Q: How can a nanobody grip a site crowded with aspartate and glutamate, when those side chains are so costly to take out of water?

A: That is the problem posed by this putative flavodoxin from Amygdalobacter, whose sequence may represent just one domain. The site spans helices and loops, mixing acids with nonpolar side chains and backbone groups. Every structure and change in binding here is a computational prediction, unconfirmed by measurement.

Q: The target sequence is: MKVSVAYYSETGNTQELADMLTAALQTEGAEVYETAVSDVDSSEFLDSDLLVFATPATGTEEIDQIEMQAFIDDIASQLSGRKVFLCGTFGWGDGEYMQAWQEAMADLGCQFAHEPFTCLESPDDEAEDKLAEIAKELFRSI

The starting nanobody is: DVQLQASGGGSVQAGGSLRLSCVASQNVLSSGLPGWYRQVPGSQRERVALIGSKLTLYAGSVEGRFTISRDNAKNSIYLQMNNLKPEDSAVYYCRAYRNGDYWGQGTQVTVSS

Here is the predicted structure of the unmutated complex.
């Protein structure tokens, strides 16, 4: 299984989450292309069995509009029918932004390989355990 | 106030080994995904090896040659570097992320052919 992971991170929380997910996916035997969204090669990103987008909350209901949303808009015509997993971090609230984001991605035709994952601030050992289990579940569903 | 001290760098011929150590003044290395990064002048820091409670992550260029480990009782992480190559020459930094982003001062590794 080949997986692409694009992340946006201001404080480092979401980068650490993306790194944990990458480690978990590689433990299951995936080939992973992980990159900051600012450095992404769209052709390499789209050439995968699973597309992962990782970004923190911006406010309570939004994602980053400058880098992550711009990237999604740029590739939007190629997302219909694609297998997607969404994850991210938040500093306030309960990760409410993820529901709106998942609805927006579904409107683009994305097929979700798993329910999304969010955690408060820096991912901890519990997040690590959950991401390891999610990686196993993703391999069973693809 | 958290301080990370990296040590163990030095000069070695290609094929040699070095062991890096990073000690923290507080307990910041026992959770999350702390680890080692390296930087060649004029380039961005690149991820080398990270260690969590159950997971490890290695850069492809070092996999099989480098081993990261952790000793929570000593607030320390280590990087065992075997079969060193000239392209491994860099300043190696340890990093922890806990209530902030903490970097060590770096330790120089120089590998001659």
């Amino acid at each position: 299984m080949k997986v692409s992971v694009a992340y946006y991170s201001e404080t480092g929380n979401t980068q650490e989450l993306a790194d944990m997910l990458t480690a978990a996916l590689q433990t299951e035997g995936a080939e992973v292309y992980e990159t900051a969204v600012s450095d992404v090669d769209s052709s390499e990103f789209l050439d995968s069995d699973l597309l992962v987008f990782a970004t923190p909350a911006t406010g309570t209901e939004e994602i980053d509009q400058i880098e992550m949303q711009a990237f999604i808009d740029d590739i939007a015509s190629q997302l219909s029918g694609r297998k997607v997993f969404l994850c991210g971090t938040f500093g306030w609230g309960d990760g409410e932004y993820m529901q709106a984001w998942q609805e927006a991605m579904a409107d683009l035709g994305c097929q979700f390989a798993h329910e999304p994952f969010t955690c408060l601030e820096s991912p901890d050992d519990e997040a690590e355990d959950k991401l390891a289990e999610i990686a196993k579940e993703l391999f069973r569903s693809i | 106030d958290v301080q990370l001290q990296a040590s163990g760098g030095g000069s070695v011929q290609a094929g040699g080994s070095l062991r890096l150590s990073c000690v923290a003044s507080q307990n910041v290395l026992s959770s999350g995904l702390p680890g080692w990064y390296r930087q060649v002048p004029g380039s961005q820091r690149e991820r080398v090896a990270l260690i969590g409670s159950k997971l490890t992550l290695y850069a492809g260029s070092v996999e099989g040659r480098f081993t990261i480990s952790r000793d929570n009782a000593k607030n320390s992480i280590y990087l065992q570097m075997n079969n060193l190559k000239p392209e491994d020459s860099a300043v190696y930094y340890c990093r922890a992320y806990r209530n902030g982003d903490y970097w060590g001062q770096g330790t120089q590794v120089t590998v001659s052919s």

Numbering runs sequentially along each chain, without an antibody scheme. With this design as the baseline, what does the binder mutation L33D do?

A: Predicted affinity decreases sharply. L33, in CDR1, rests against target E16, D19 and M20, and its backbone hydrogen-bonds to E16. The variant has no reliable docking position, plausibly because aspartate removes nonpolar surface and places negative charge beside two acids.

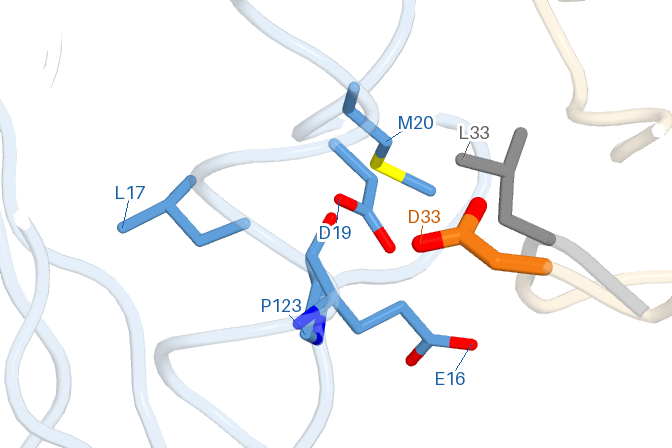
L33D, laid onto the earlier pose near E16, D19 and M20, with the old side chain gray, the new one orange and target residues blue. Throughout, dashed lines are the polar contacts of just the one model drawn; the text counts only contacts that most of the models share.

Q: What about G52L together with L57Y, in CDR2?

A: The calculation strongly disfavors the pair. G52 only grazes target E128, while L57 lies against target T22 and A23. Both mutations add bulk, so crowding is possible, but no dependable pose emerges and neither can be singled out.

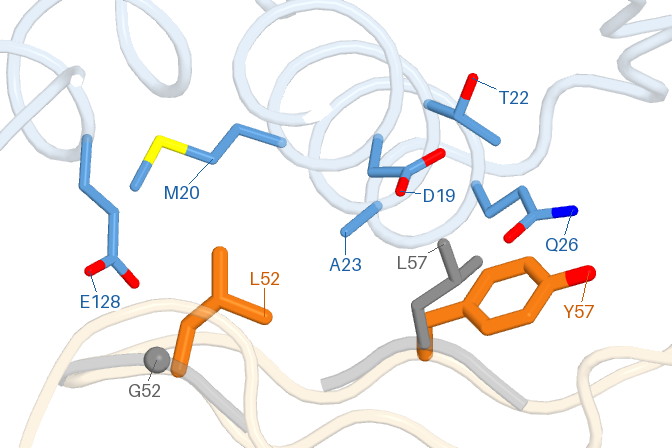
G52L and L57Y, with target residues including T22, A23 and E128.

Q: And Y97H, in CDR3?

A: The modelled interface improves, and this variant becomes the baseline. Tyrosine hydrogen-bonds to target N13 and the T11 backbone. Histidine keeps those bonds and adds one to the N13 backbone, while lying against less of the target. A smaller polar ring may fit this loop more comfortably.

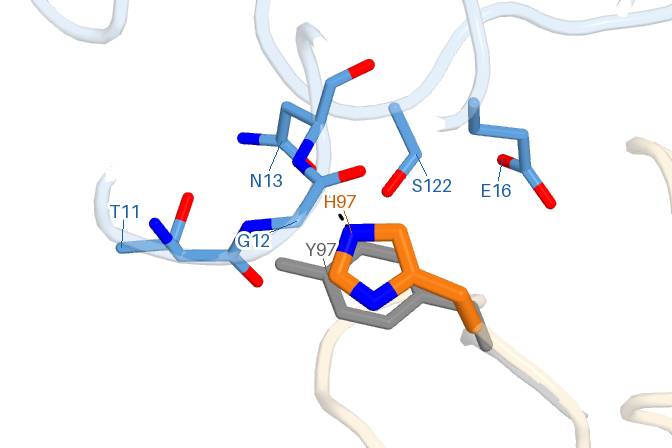
Y97H beside target T11, G12, N13, E16 and S122.

Q: How does L33I fare with S53F?

A: Predicted affinity is essentially unchanged, so neither is kept. I33 covers the same target residues as leucine but lacks the backbone bond to E16. In CDR2, F53 trades serine's hydrogen bond to target D125 for packing against M20, D124, D125 and E128. Gains and losses may cancel.

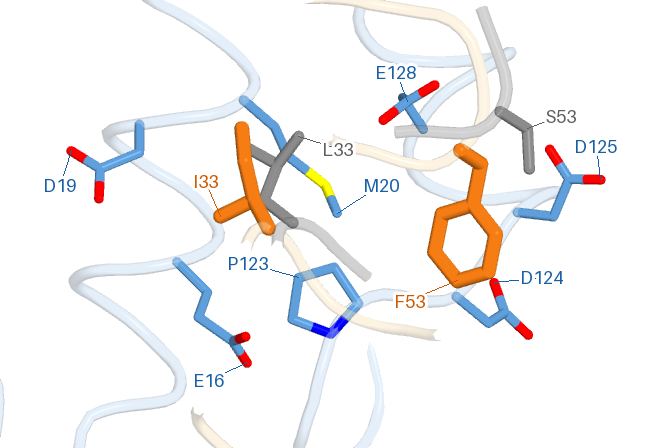
L33I and S53F among target E16, D19, M20, D125 and E128.

Q: What happens with G52T?

A: It is heavily disfavored by the calculation. Glycine's light touch on target E128 gives way to a model with no trustworthy pose. With position 52 changed alone, the inference is firmer: CDR2 may need the space or backbone freedom that glycine provides.

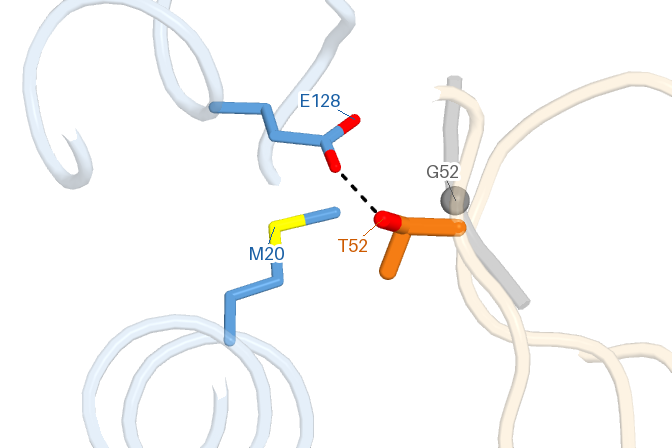
G52T near target M20 and E128.

Q: What does L33F do?

A: Predicted affinity increases, and F33 joins the baseline. The ring retains leucine's contacts with target E16, D19 and M20, including the backbone bond, and also reaches A23. It probably covers the nonpolar portion of this helix more fully.

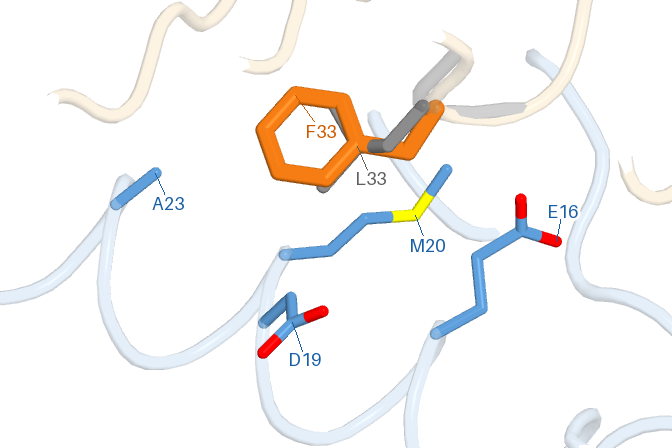
L33F against target E16, D19, M20 and A23.

Q: And L55I, in CDR2?

A: The modelled interface deteriorates. Leucine sits against target A23, A24 and E128; isoleucine keeps the backbone bond to E128 but exchanges A24 for M20. Binder S53 also switches its side-chain bond from D125 to E128. Branching nearer the backbone may suit the alanine patch less well.

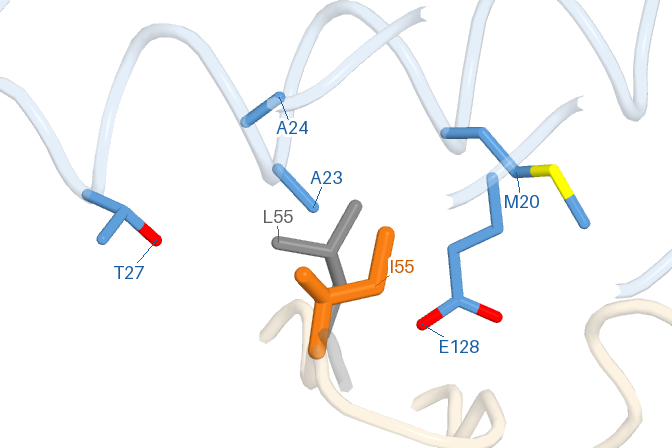
L55I with target M20, A23, A24, T27 and E128.

Q: What comes of H97I with D101Y, both in CDR3?

A: The calculation favors the pair, and both enter the baseline. I97 still touches target G12 and E16 but loses histidine's hydrogen bonds. Where D101 had no lasting contact, Y101 lies over target T11 and G12 and hydrogen-bonds to Q15. Binder N99 gains a backbone bond to N13. Removing an acid and covering the loop could both help, but the two mutations' contributions cannot be separated.

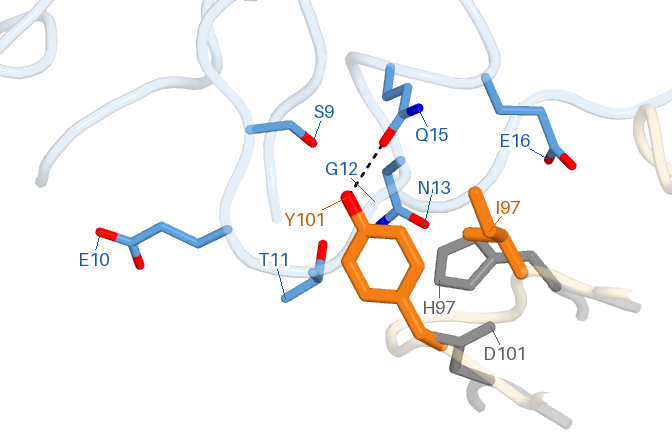
H97I and D101Y around target T11, G12, N13, Q15 and E16.

Q: Does S31H, in CDR1, change anything?

A: The calculation is indifferent to it, and serine stays. S31 just brushes target D125, and histidine finds no consistent partner, suggesting a peripheral position.

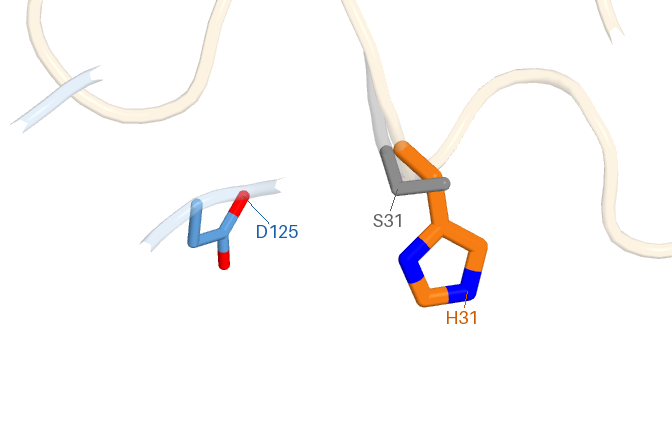
S31H near target D125.

Q: What about T56R, in CDR2?

A: Predicted affinity holds about level, so the baseline stands. Threonine and arginine both merely skim target A23. The added charge forms no salt bridge, which may be why it brings nothing even on this acidic target.

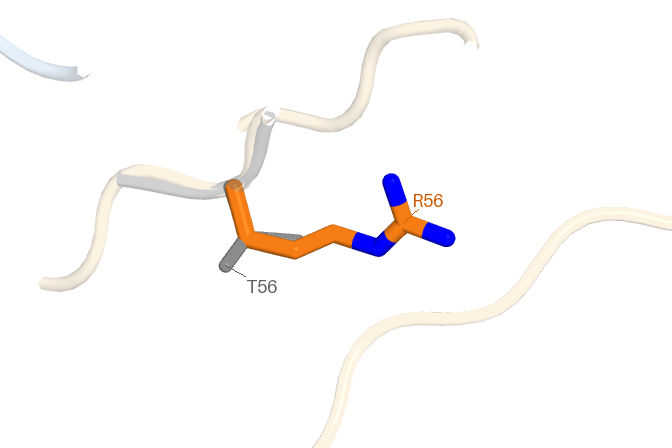
T56R, with no target residue close enough to be drawn.

Q: How does F33K do alongside Y101N?

A: The modelled interface deteriorates badly, leaving no credible pose. The variant removes both the ring on the target's E16 to A23 stretch and the ring over T11 and G12. Lost packing is a likely cause, though each mutation's share is unknown.

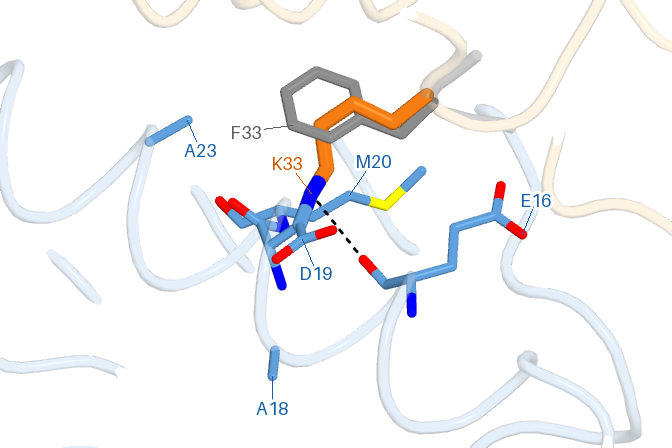
F33K with target E16, D19, M20 and A23.

Q: And G100V, in CDR3?

A: The modelled interface is neither better nor worse, and glycine remains. G100 makes a backbone-to-backbone hydrogen bond with target T11, which valine only grazes. New bonds nearby, including a salt bridge from binder R98 to target E16, may compensate.

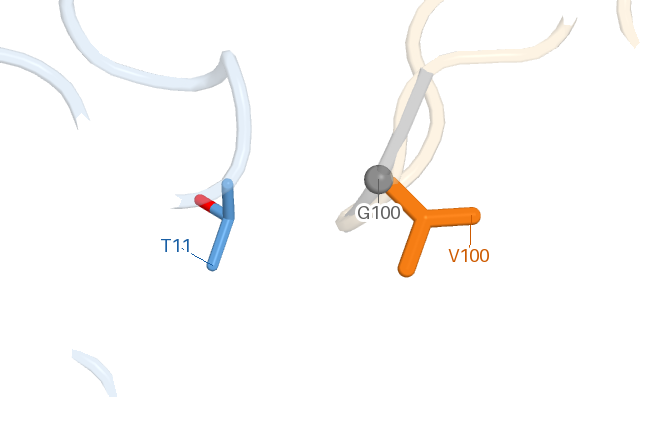
G100V beside target T11.

Q: What is the effect of K54R with I97F?

A: Predicted affinity decreases. In CDR2, R54 keeps lysine's salt bridge to target D129 and adds one to E133, but approaches the positive K136. F97 touches more of the target than isoleucine, adding T11, N13 and S122, while binder F33 loses its packing on E16 and N99 its backbone bond to N13. Repulsion or displaced neighbors could outweigh the gains; neither mutation is isolated.

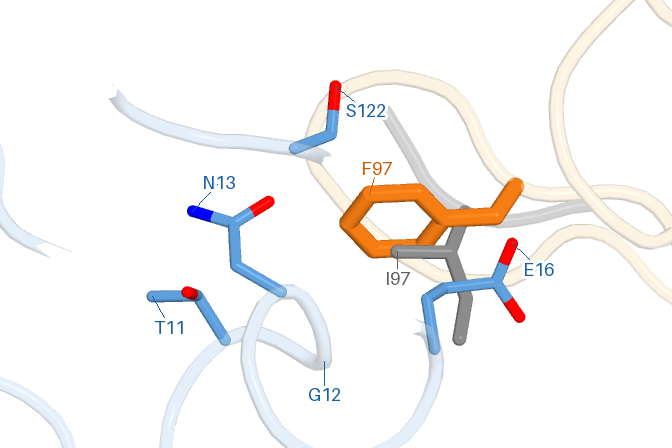
I97F with target T11, G12, N13, E16 and S122.

Q: What about L50F, in CDR2?

A: This variant is disfavored by the calculation. Leucine leans on target D19, whereas phenylalanine holds no stable contact, and binder L57 slips off T22. The larger ring seems to fit poorly here.

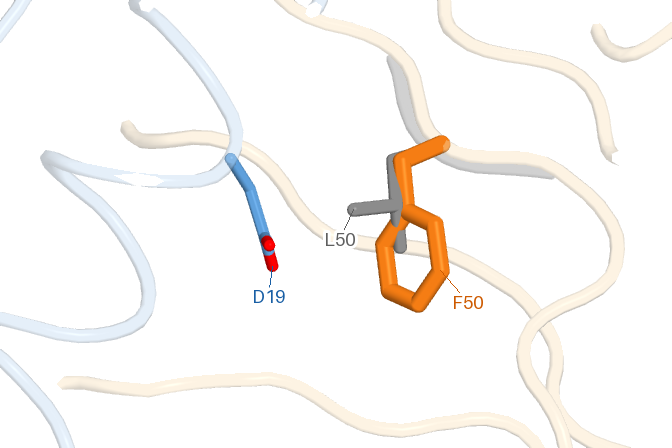
L50F near target D19.

Q: How does G32K, in CDR1, turn out?

A: The modelled interface deteriorates. Glycine lies just within reach of target E16, M20, P123 and E128. Lysine settles against S122 without pairing with an acid, and binder N99 loses its backbone bond to N13 and its packing on E121. The long side chain may intrude on CDR3.

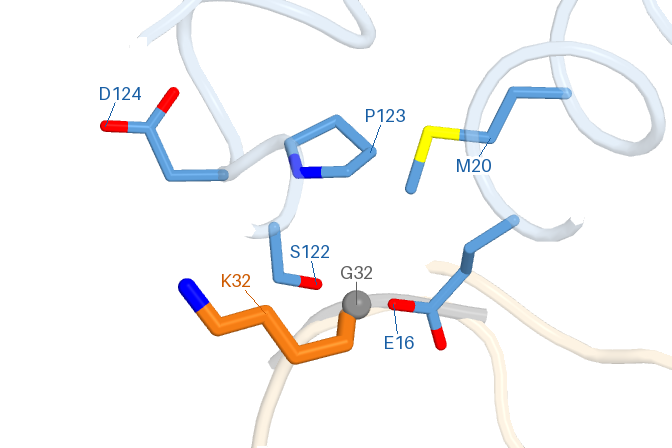
G32K among target E16, M20, S122 and P123.

Q: And F33R?

A: Predicted affinity decreases steeply. Arginine keeps the backbone bond to target E16 and forms a salt bridge with E128, but gives up the ring's packing on E16 and A23. Together with the other variants at 33, this suggests that nonpolar coverage matters more there than charge pairing.

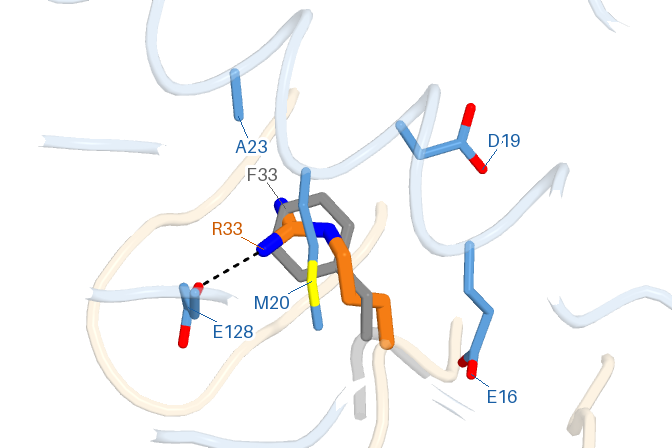
F33R with target E16, D19, M20, A23 and E128.

Q: What does N99L do in CDR3?

A: The calculation disfavors it by a wide margin. Asparagine hydrogen-bonds to target N13 and E121, and its backbone binds N13 and S122. Leucine has no persistent contact, and the bonds from binder G100 to T11 and Y101 to Q15 vanish too. The amide probably anchors this stretch of CDR3.

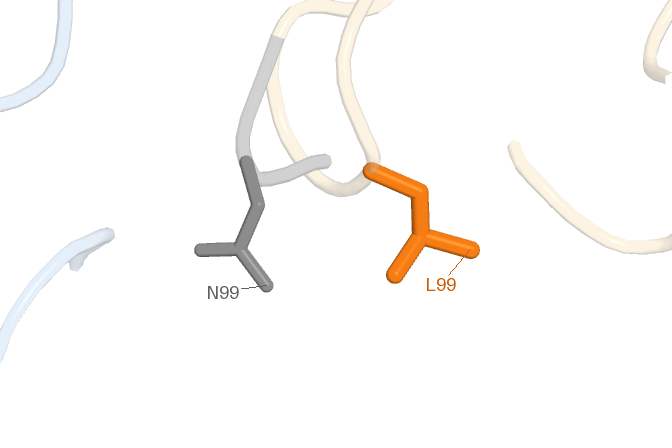
N99L, with the old binder laid onto the new pose and no target residue close enough to be drawn.

Q: Which design comes out best overall?

A: The one carrying L33F, Y97I (by way of histidine) and D101Y. The calculation favors it greatly over the start, and its interface is predicted with confidence. Its sequence is: DVQLQASGGGSVQAGGSLRLSCVASQNVLSSGFPGWYRQVPGSQRERVALIGSKLTLYAGSVEGRFTISRDNAKNSIYLQMNNLKPEDSAVYYCRAIRNGYYWGQGTQVTVSS

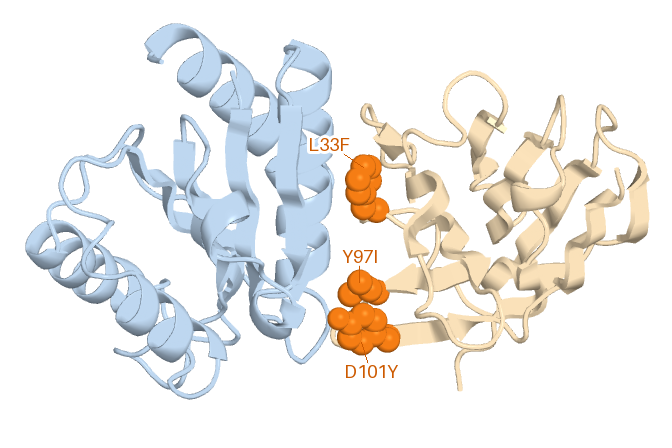
The final complex, with the target pale blue, the binder pale orange and side chains that differ from the start as orange spheres.

Q: So what does this target want from a binder?

A: The predictions favor nonpolar side chains along the helix running from target E16 to A24: phenylalanine at binder position 33, leucine at 50 and 55, and the retained L57. Around them, binder R47 pairs with target D19 and E34, R95 with D19, and K54 with D129, while the CDR2 backbone bonds to E128. These salt bridges are part of the model, though none is tested alone.

At the target's loops, the predictions favor the polar amide of binder N99 reaching N13 and E121, with I97 and Y101 as a pair covering the region around T11 and G12. Binder positions 31, 56 and 100 tolerate the substitutions tried.

The calculations argue against charge at 33, replacing the glycines at 32 and 52, a ring at 50, isoleucine at 55 and a hydrocarbon side chain at 99. Although the site is acidic, no variant that introduces a lysine or arginine raises predicted affinity; the gains come with side chains that appear to fit the local surface.